A nanobody against a DUF86 domain-containing protein from Actinomycetes

Target sequence: MVDETRVSRLLLALSEELGFLAEEAAAPVARQQDRAVRRGVKYALATAVEACVDIAHHVCASEGWGPLNNNAHSMLVLSRHGVLSADLAGRMSRAVGFRNVLVHEYIEVDEELVTARLADHGDLHEFAAAVAEFVTRSAER

Starting nanobody sequence: EVQLVESGGGLVQAGGSLRLSCVASGITFIGYPLAWYRQPPGNERDWVATIGDRGANYADSVKGRFTVSRDNAKNTLYLQMNSLEPEDTATYYCWDLPYLIWGQGTLVTVSS

Computed backbone of the complex, before any changes:
Amino acid sequence: MVDETRVSRLLLALSEELGFLAEEAAAPVARQQDRAVRRGVKYALATAVEACVDIAHHVCASEGWGPLNNNAHSMLVLSRHGVLSADLAGRMSRAVGFRNVLVHEYIEVDEELVTARLADHGDLHEFAAAVAEFVTRSAER
Amino acid sequence: EVQLVESGGGLVQAGGSLRLSCVASGITFIGYPLAWYRQPPGNERDWVATIGDRGANYADSVKGRFTVSRDNAKNTLYLQMNSLEPEDTATYYCWDLPYLIWGQGTLVTVSS
Repeated sequence: MVDETRVSRLLLALSEELGFLAEEAAAPVARQQDRAVRRGVKYALATAVEACVDIAHHVCASEGWGPLNNNAHSMLVLSRHGVLSADLAGRMSRAVGFRNVLVHEYIEVDEELVTARLADHGDLHEFAAAVAEFVTRSAER
Repeated sequence: EVQLVESGGGLVQAGGSLRLSCVASGITFIGYPLAWYRQPPGNERDWVATIGDRGANYADSVKGRFTVSRDNAKNTLYLQMNSLEPEDTATYYCWDLPYLIWGQGTLVTVSS
């Protein structure tokens, strides 16, 4: 059985990053080009995806849908069990790949991709909705 | 107990406008994002907009036409919908991410 309190805390963490990203996406270009702001955006993108992965792992573990091969695989497992659509699971798997670039190596990140993800992070919002719906449905049982 | 109540839906012709409201009880809106979602007939729930303390983000399909706002003193979230299209037909829900709670929704029907 999924732990609603744990999911709620992880969704709160995700929500805070989404709020930050929404503010920075609406900011003037000059602010978006500021070095400190860009570092914050990269951190927020990475942290948001990490929260999604943590949720996916918790749901899979709680439902007995393991073992998981890696973080991206958890998204596909959620799709297999009807939590995510196949399209959303694919987009979330690619988001995991992007997060790995942001956090695991000190190499130049494609700044145009960072800009694109700041402008469009709808996949993270859709993930939050899909999980919330699943957890609510499971609690009613 | 936390409750969310959506209102303001109805039948409107294409090109028209509606303003939806979501009133919350049992919580305060301080310090976290609020969102609008919609569920078109026979389809999955789609994200519409999220509002944080100092900014908002919108799905591409509604950007420029919809505006989300909030009134913290009234615990109310609003969605102003302009230039409505038949594809906007859906039941609209507000949602408070930390509490895993949906309202009953308010139906918007846009006729051609």

The site is a mostly helical surface formed by target residues from Glu4 to Glu23 and from Ala119 to Thr136, along with Ser85. It mixes leucines and alanines with serines, histidines and acidic side chains. Numbering runs sequentially along each chain and follows no antibody scheme.

All structures and effects on binding described here are computed, and none is measured. Each design edits the incumbent, the best nanobody so far, and is compared with it. The first incumbent is the starting sequence, which cannot be placed reliably on the target.

Leu100Gly, in CDR3, scores below the starting sequence. It removes a hydrophobic side chain and loosens the backbone, but neither version docks convincingly, so no contact explains the decline.

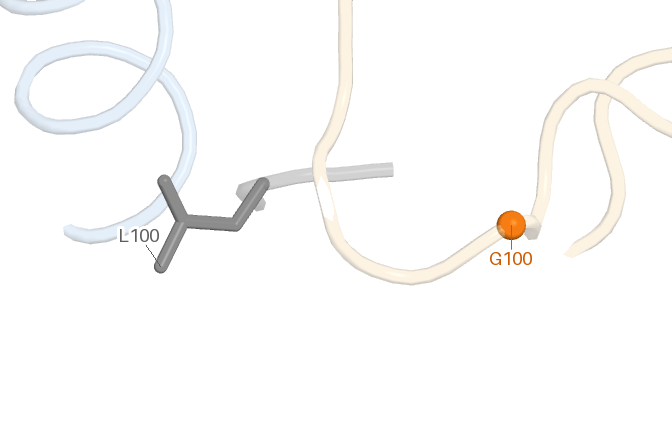
Leu100Gly, with the old binder laid onto the new pose and no target residue near enough to draw; close-ups show old side chains in gray, new ones in orange and target residues in blue. In every panel, a dashed line is a polar contact in that particular model; some don't hold up in repeat predictions, and the text doesn't count them.

With Thr50Ile+Gly55Thr, both in CDR2, computed binding goes down. One edit removes a hydroxyl and the other replaces a flexible glycine. The placement remains uncertain, and their effects cannot be separated.

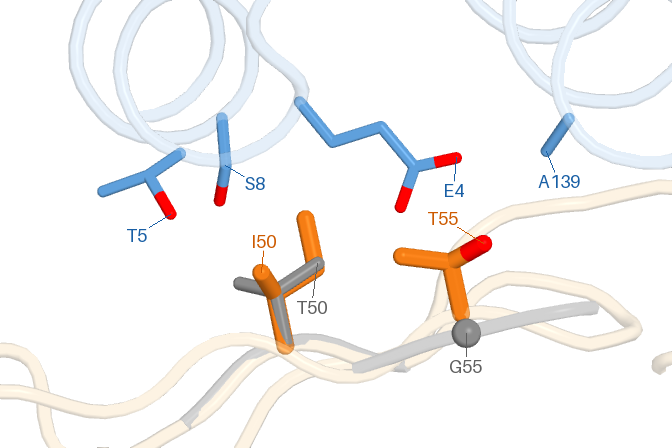
Thr50Ile+Gly55Thr near target Glu4, Thr5, Ser8 and Ala139, with the old binder laid onto the new pose.

Ile30Asp+Gly52Phe is predicted to be advantageous and becomes the incumbent. The nanobody now has a defined position, with Phe52 of CDR2 resting against target Leu18, Gly19, Ala22 and His125. Small residues such as glycine and alanine leave room on a helix for a broad ring. Asp30, in CDR1, makes no lasting contact, so Phe52 is the likelier contributor, although the edits are not tested apart.

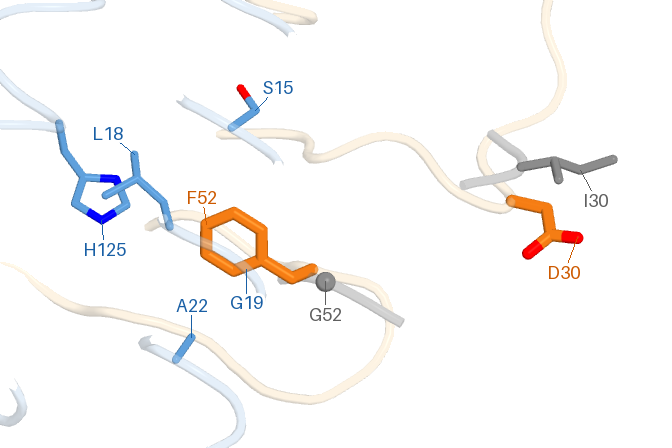
Ile30Asp+Gly52Phe, with target Ser15, Leu18, Gly19, Ala22 and His125.

Pro98Arg, in CDR3, scores far below the incumbent. The proline lies against target Leu12 and hydrogen-bonds through its backbone to target Ser8; with arginine, the complex loses its defined arrangement. A flexible, charged residue may be a poor substitute for a ring that stiffens the loop.

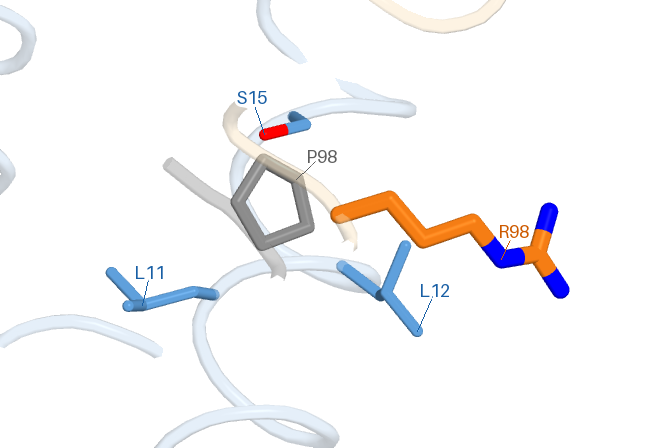
Pro98Arg laid onto the earlier design's pose, beside target Leu11, Leu12 and Ser15.

Leu97Val+Pro98Val is predicted to be very damaging. In the incumbent, Leu97 reaches target Ala128 while Pro98 meets target Ser8 and Leu12. The valines keep this part of CDR3 hydrophobic, yet no reliable docking remains. Shorter reach at 97 or loss of the ring at 98 could be responsible.

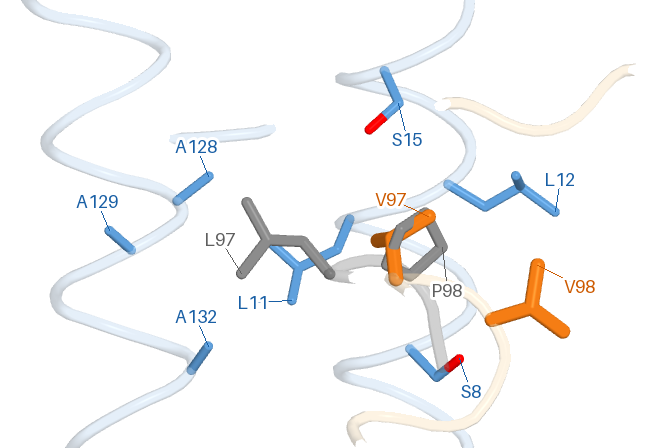
Leu97Val+Pro98Val, with target Ser8, Leu11, Leu12, Ser15, Ala128, Ala129 and Ala132.

For Phe52Leu+Pro98Arg, computed binding falls steeply. The design gives up both the aromatic ring over target Gly19 and the proline beside target Leu12, and its placement becomes uncertain. Pro98Arg does comparable harm alone, so this says little about leucine at 52.

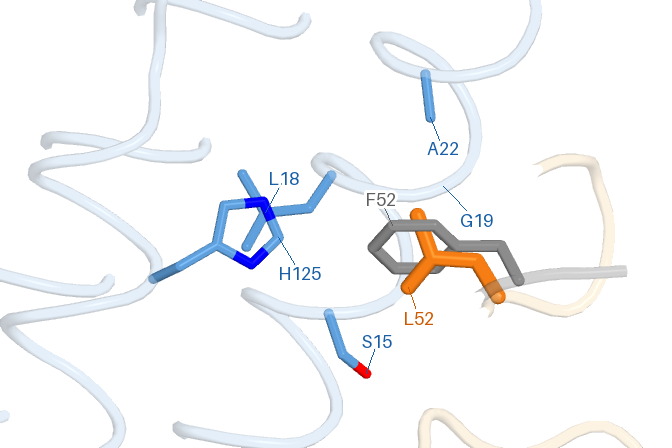
The Phe52Leu edit, with target Ser15, Leu18, Gly19, Ala22 and His125.

Asp53Lys, in CDR2, is predicted to be tolerated, scoring about level with the incumbent, which stays. Neither side chain holds a contact with the target, which probably explains why reversing the charge matters so little.

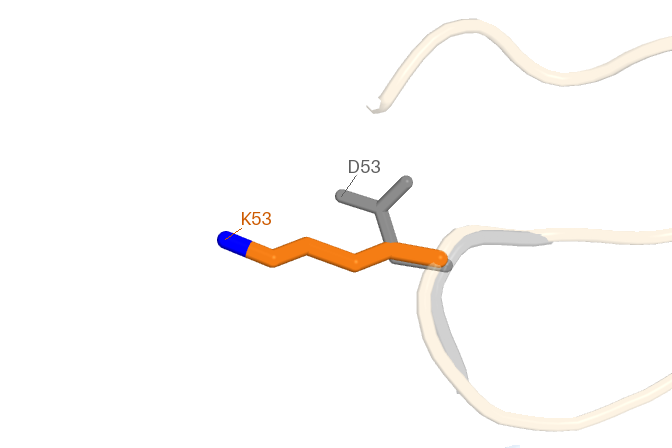
Asp53Lys, with no target residue near enough to draw.

Pro33Val+Leu100Ile is markedly inferior by the score. Before the edits, Pro33 of CDR1 touches target Ser15, and Leu100 lies against target Glu4 and Ala132. Afterwards the nanobody has no dependable position. Both replacements branch close to the backbone and may fit less well, but the loss cannot be assigned to either.

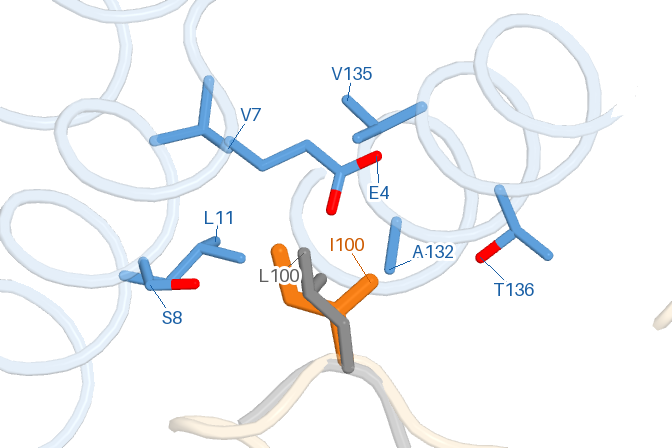
The Leu100Ile edit, with target Glu4, Val7, Ser8, Leu11, Ala132, Val135 and Thr136.

With Asn57Asp, in CDR2, computed binding goes up sharply, and this design becomes the incumbent. The asparagine already hydrogen-bonds to target His121 and His125. Aspartate keeps those bonds and now nestles against target Ala22 and His121 rather than His125. A carboxylate of nearly the same shape plausibly accepts stronger hydrogen bonds, especially if either histidine carries some positive charge. Elsewhere, binder Trp95 gains contact with target Leu11 and Ala128, and binder Trp102 shifts from target Thr136 to Ala129.

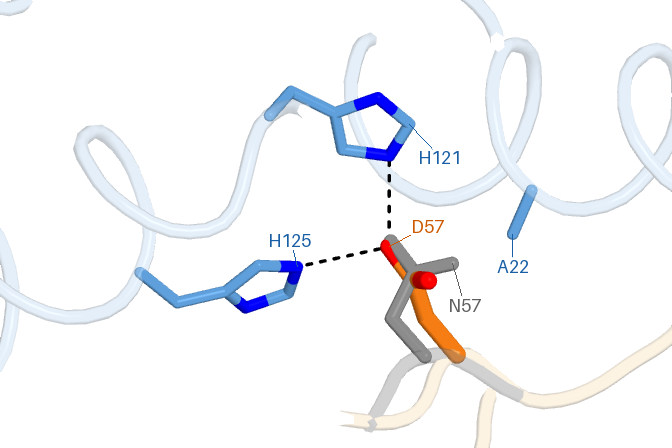
Asn57Asp, with target Ala22, His121 and His125.

Leu97Phe+Leu100Arg scores well below the new incumbent, and the docking becomes unreliable. Both leucines make only glancing contact here: Leu97 with target Leu11 and Ser15, and Leu100 with a patch including target Leu11, Ala132 and Val135. This largely nonpolar surface may have no room for the ring or no accommodation for the charge.

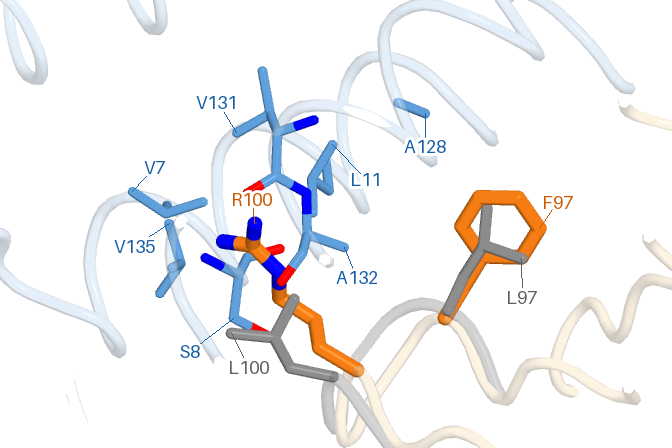
Leu97Phe+Leu100Arg laid onto the earlier design's pose, near target Val7, Ser8, Leu11, Ala128, Val131, Ala132 and Val135.

Phe52Leu+Pro98Arg, now made with Asp57 present, is predicted to be strongly damaging. This time the complex stays defined, and Arg98 keeps the backbone bond to target Ser8. Where Phe52 spans target Ser15, Leu18, Gly19 and Ala22, leucine covers only Leu18 and Gly19. Hydrogen bonds from binder Trp47 to target His125 and from binder Lys63 to the backbone of target Ala119 also disappear. Either edit may contribute.

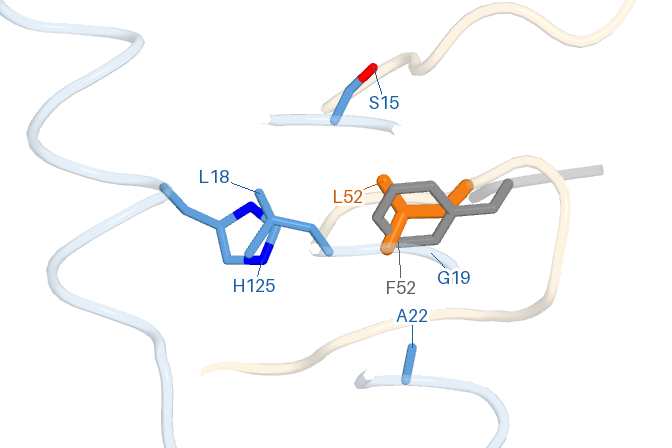
The Phe52Leu edit, shown among target Ser15, Leu18, Gly19, Ala22 and His125.

Phe52Ile alone sends computed binding far down. Isoleucine retains target Ser15 and Gly19 but misses Leu18 and Ala22, and binder Trp47 again loses its bond to target His125. New contacts elsewhere, such as binder Arg54 against target Glu23, do not compensate. Hydrophobicity alone seems insufficient at 52, where the breadth of the ring probably matters.

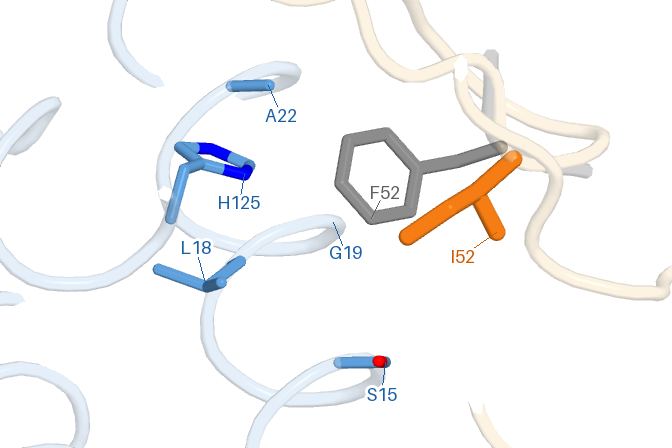
Phe52Ile, with target Ser15, Leu18, Gly19, Ala22 and His125.

Tyr99Leu, in CDR3, is superior by the score and is carried forward. Neither residue is in sustained contact with the target, so any explanation is indirect. Binder Arg45 gains a salt bridge to target Glu133, and binder Arg54 and Leu97 settle against target Glu23 and Ala128, respectively. Meanwhile binder Tyr32 leaves target Leu12, and binder Trp95 leaves target Leu11 and Ala128. The smaller side chain may let the loop seat differently.

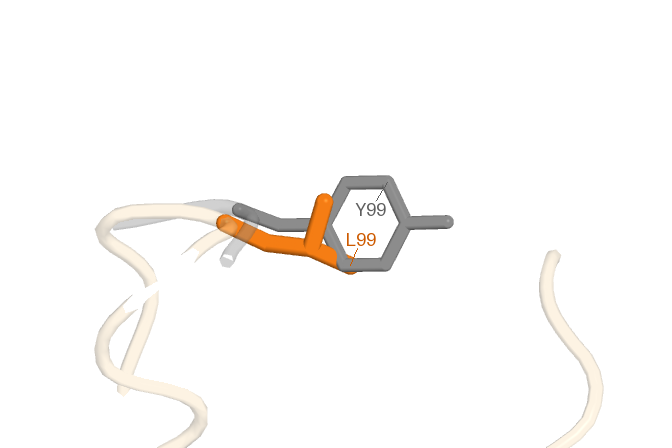
Tyr99Leu, with no target residue close enough to appear.

Leu97Arg scores far below this incumbent. The leucine lies over target Ala128 and Ala129, whose methyl groups offer nothing to balance a charge. With arginine no trustworthy placement is found, consistent with a need for a moderately sized nonpolar side chain.

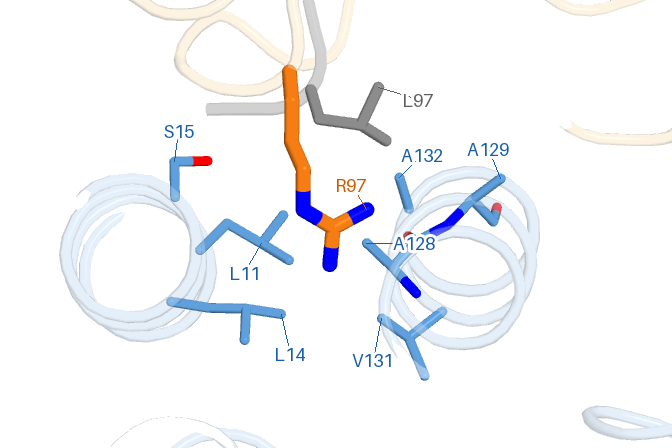
Leu97Arg laid onto the earlier design's pose, near target Leu11, Leu14, Ser15, Ala128, Ala129, Val131 and Ala132.

When Pro98Arg is made on the incumbent carrying Leu99, computed binding goes down. The backbone bond to target Ser8 survives, but the contact with target Leu12 does not. Neighboring binder Leu97 also leaves target Ala128 and Ala129, while binder Trp95 moves onto target Ala128 and Ala132. The proline thus appears to help position the rest of the loop.

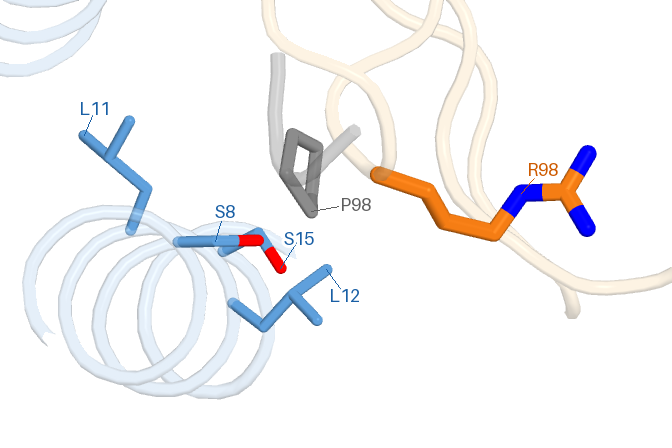
Pro98Arg, with target Ser8, Leu11, Leu12 and Ser15.

Pro98Ile is inferior by the score. Isoleucine preserves the interactions with target Ser8 and Leu12 and even adds target Leu11. However, binder Leu97 loses target Ala129, and binder Leu100 loses target Glu4. Since both a charged and a hydrophobic replacement fall short, proline's value probably lies in the loop shape it imposes.

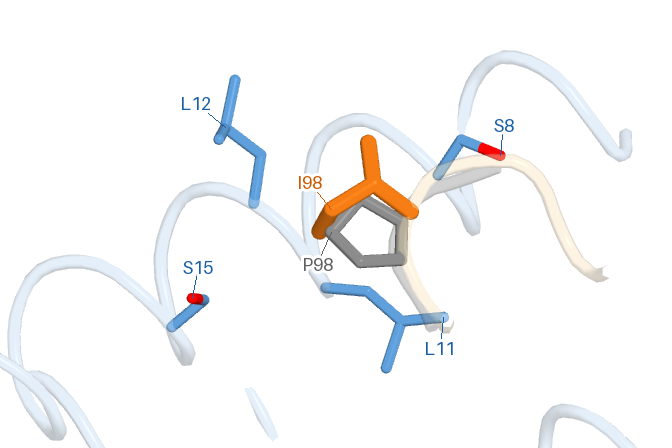
Pro98Ile, with target Ser8, Leu11, Leu12 and Ser15.

Asp57Arg is predicted to be severely damaging. It replaces the short carboxylate bonded to target His121 and His125 with a long, positive hydrogen-bond donor, and the nanobody no longer docks reliably. The order of aspartate, then asparagine, then arginine suggests that these histidines favor a compact acceptor.

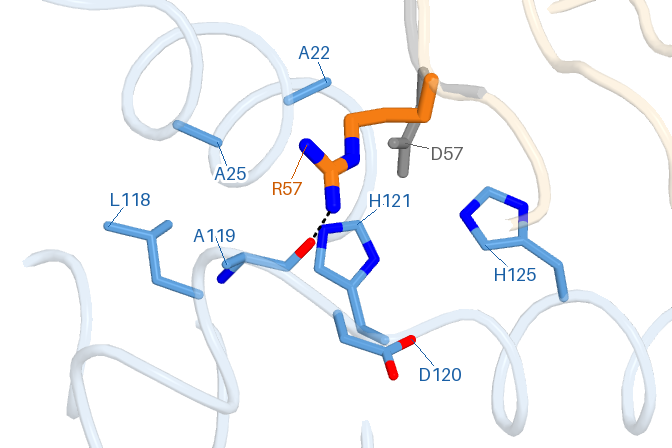
Asp57Arg, with target Ala22, Ala25, Leu118, Ala119, Asp120, His121 and His125.

The best design overall carries Ile30Asp+Gly52Phe+Asn57Asp+Tyr99Leu. It scores far above the start, and its interface is predicted with confidence.

Final nanobody sequence: EVQLVESGGGLVQAGGSLRLSCVASGITFDGYPLAWYRQPPGNERDWVATIFDRGADYADSVKGRFTVSRDNAKNTLYLQMNSLEPEDTATYYCWDLPLLIWGQGTLVTVSS

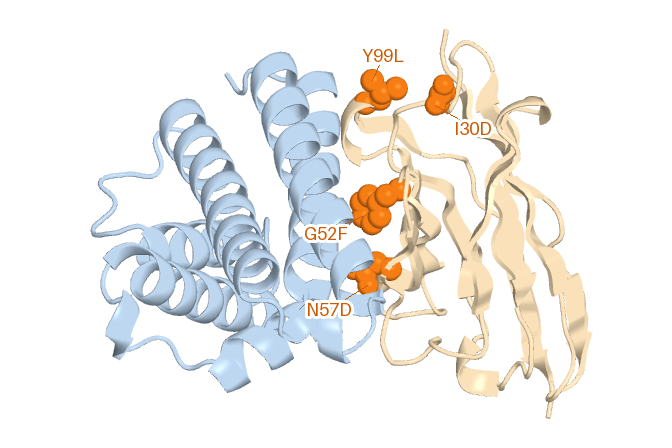
The whole final complex, with the target in pale blue, the binder in pale orange and side chains that differ from the start as orange spheres.

Against this target, the predictions favor a CDR2 with a broad aromatic ring at 52, covering target Leu18, Gly19 and Ala22, and a short acidic side chain at 57, bonded to target His121 and His125. In CDR3 they favor proline at 98, beside target Ser8 and Leu12, and leucine at 97, over target Ala128 and Ala129. Leucine is preferred to tyrosine at 99, apparently indirectly. Leu100 and Pro33 are reasonable to keep, though the evidence comes from paired edits or uncertain placements.

The modelled interface also draws on binder residues never edited here. Tyr37 hydrogen-bonds to the backbone of target His125, and Trp47, Trp95 and Trp102 lie along the target helix from Gly122 to Thr136. Arg45 and Arg54 form salt bridges with target Glu133 and Glu23, respectively. Binder Asp46 and Asp60 sit near like charges on target Glu126 and Asp120, and the effect of relieving this is untested.

The predictions disfavor a smaller aliphatic residue at 52, arginine at 57, 97 or 98, and giving up the proline at 98 even for extra hydrophobic contact.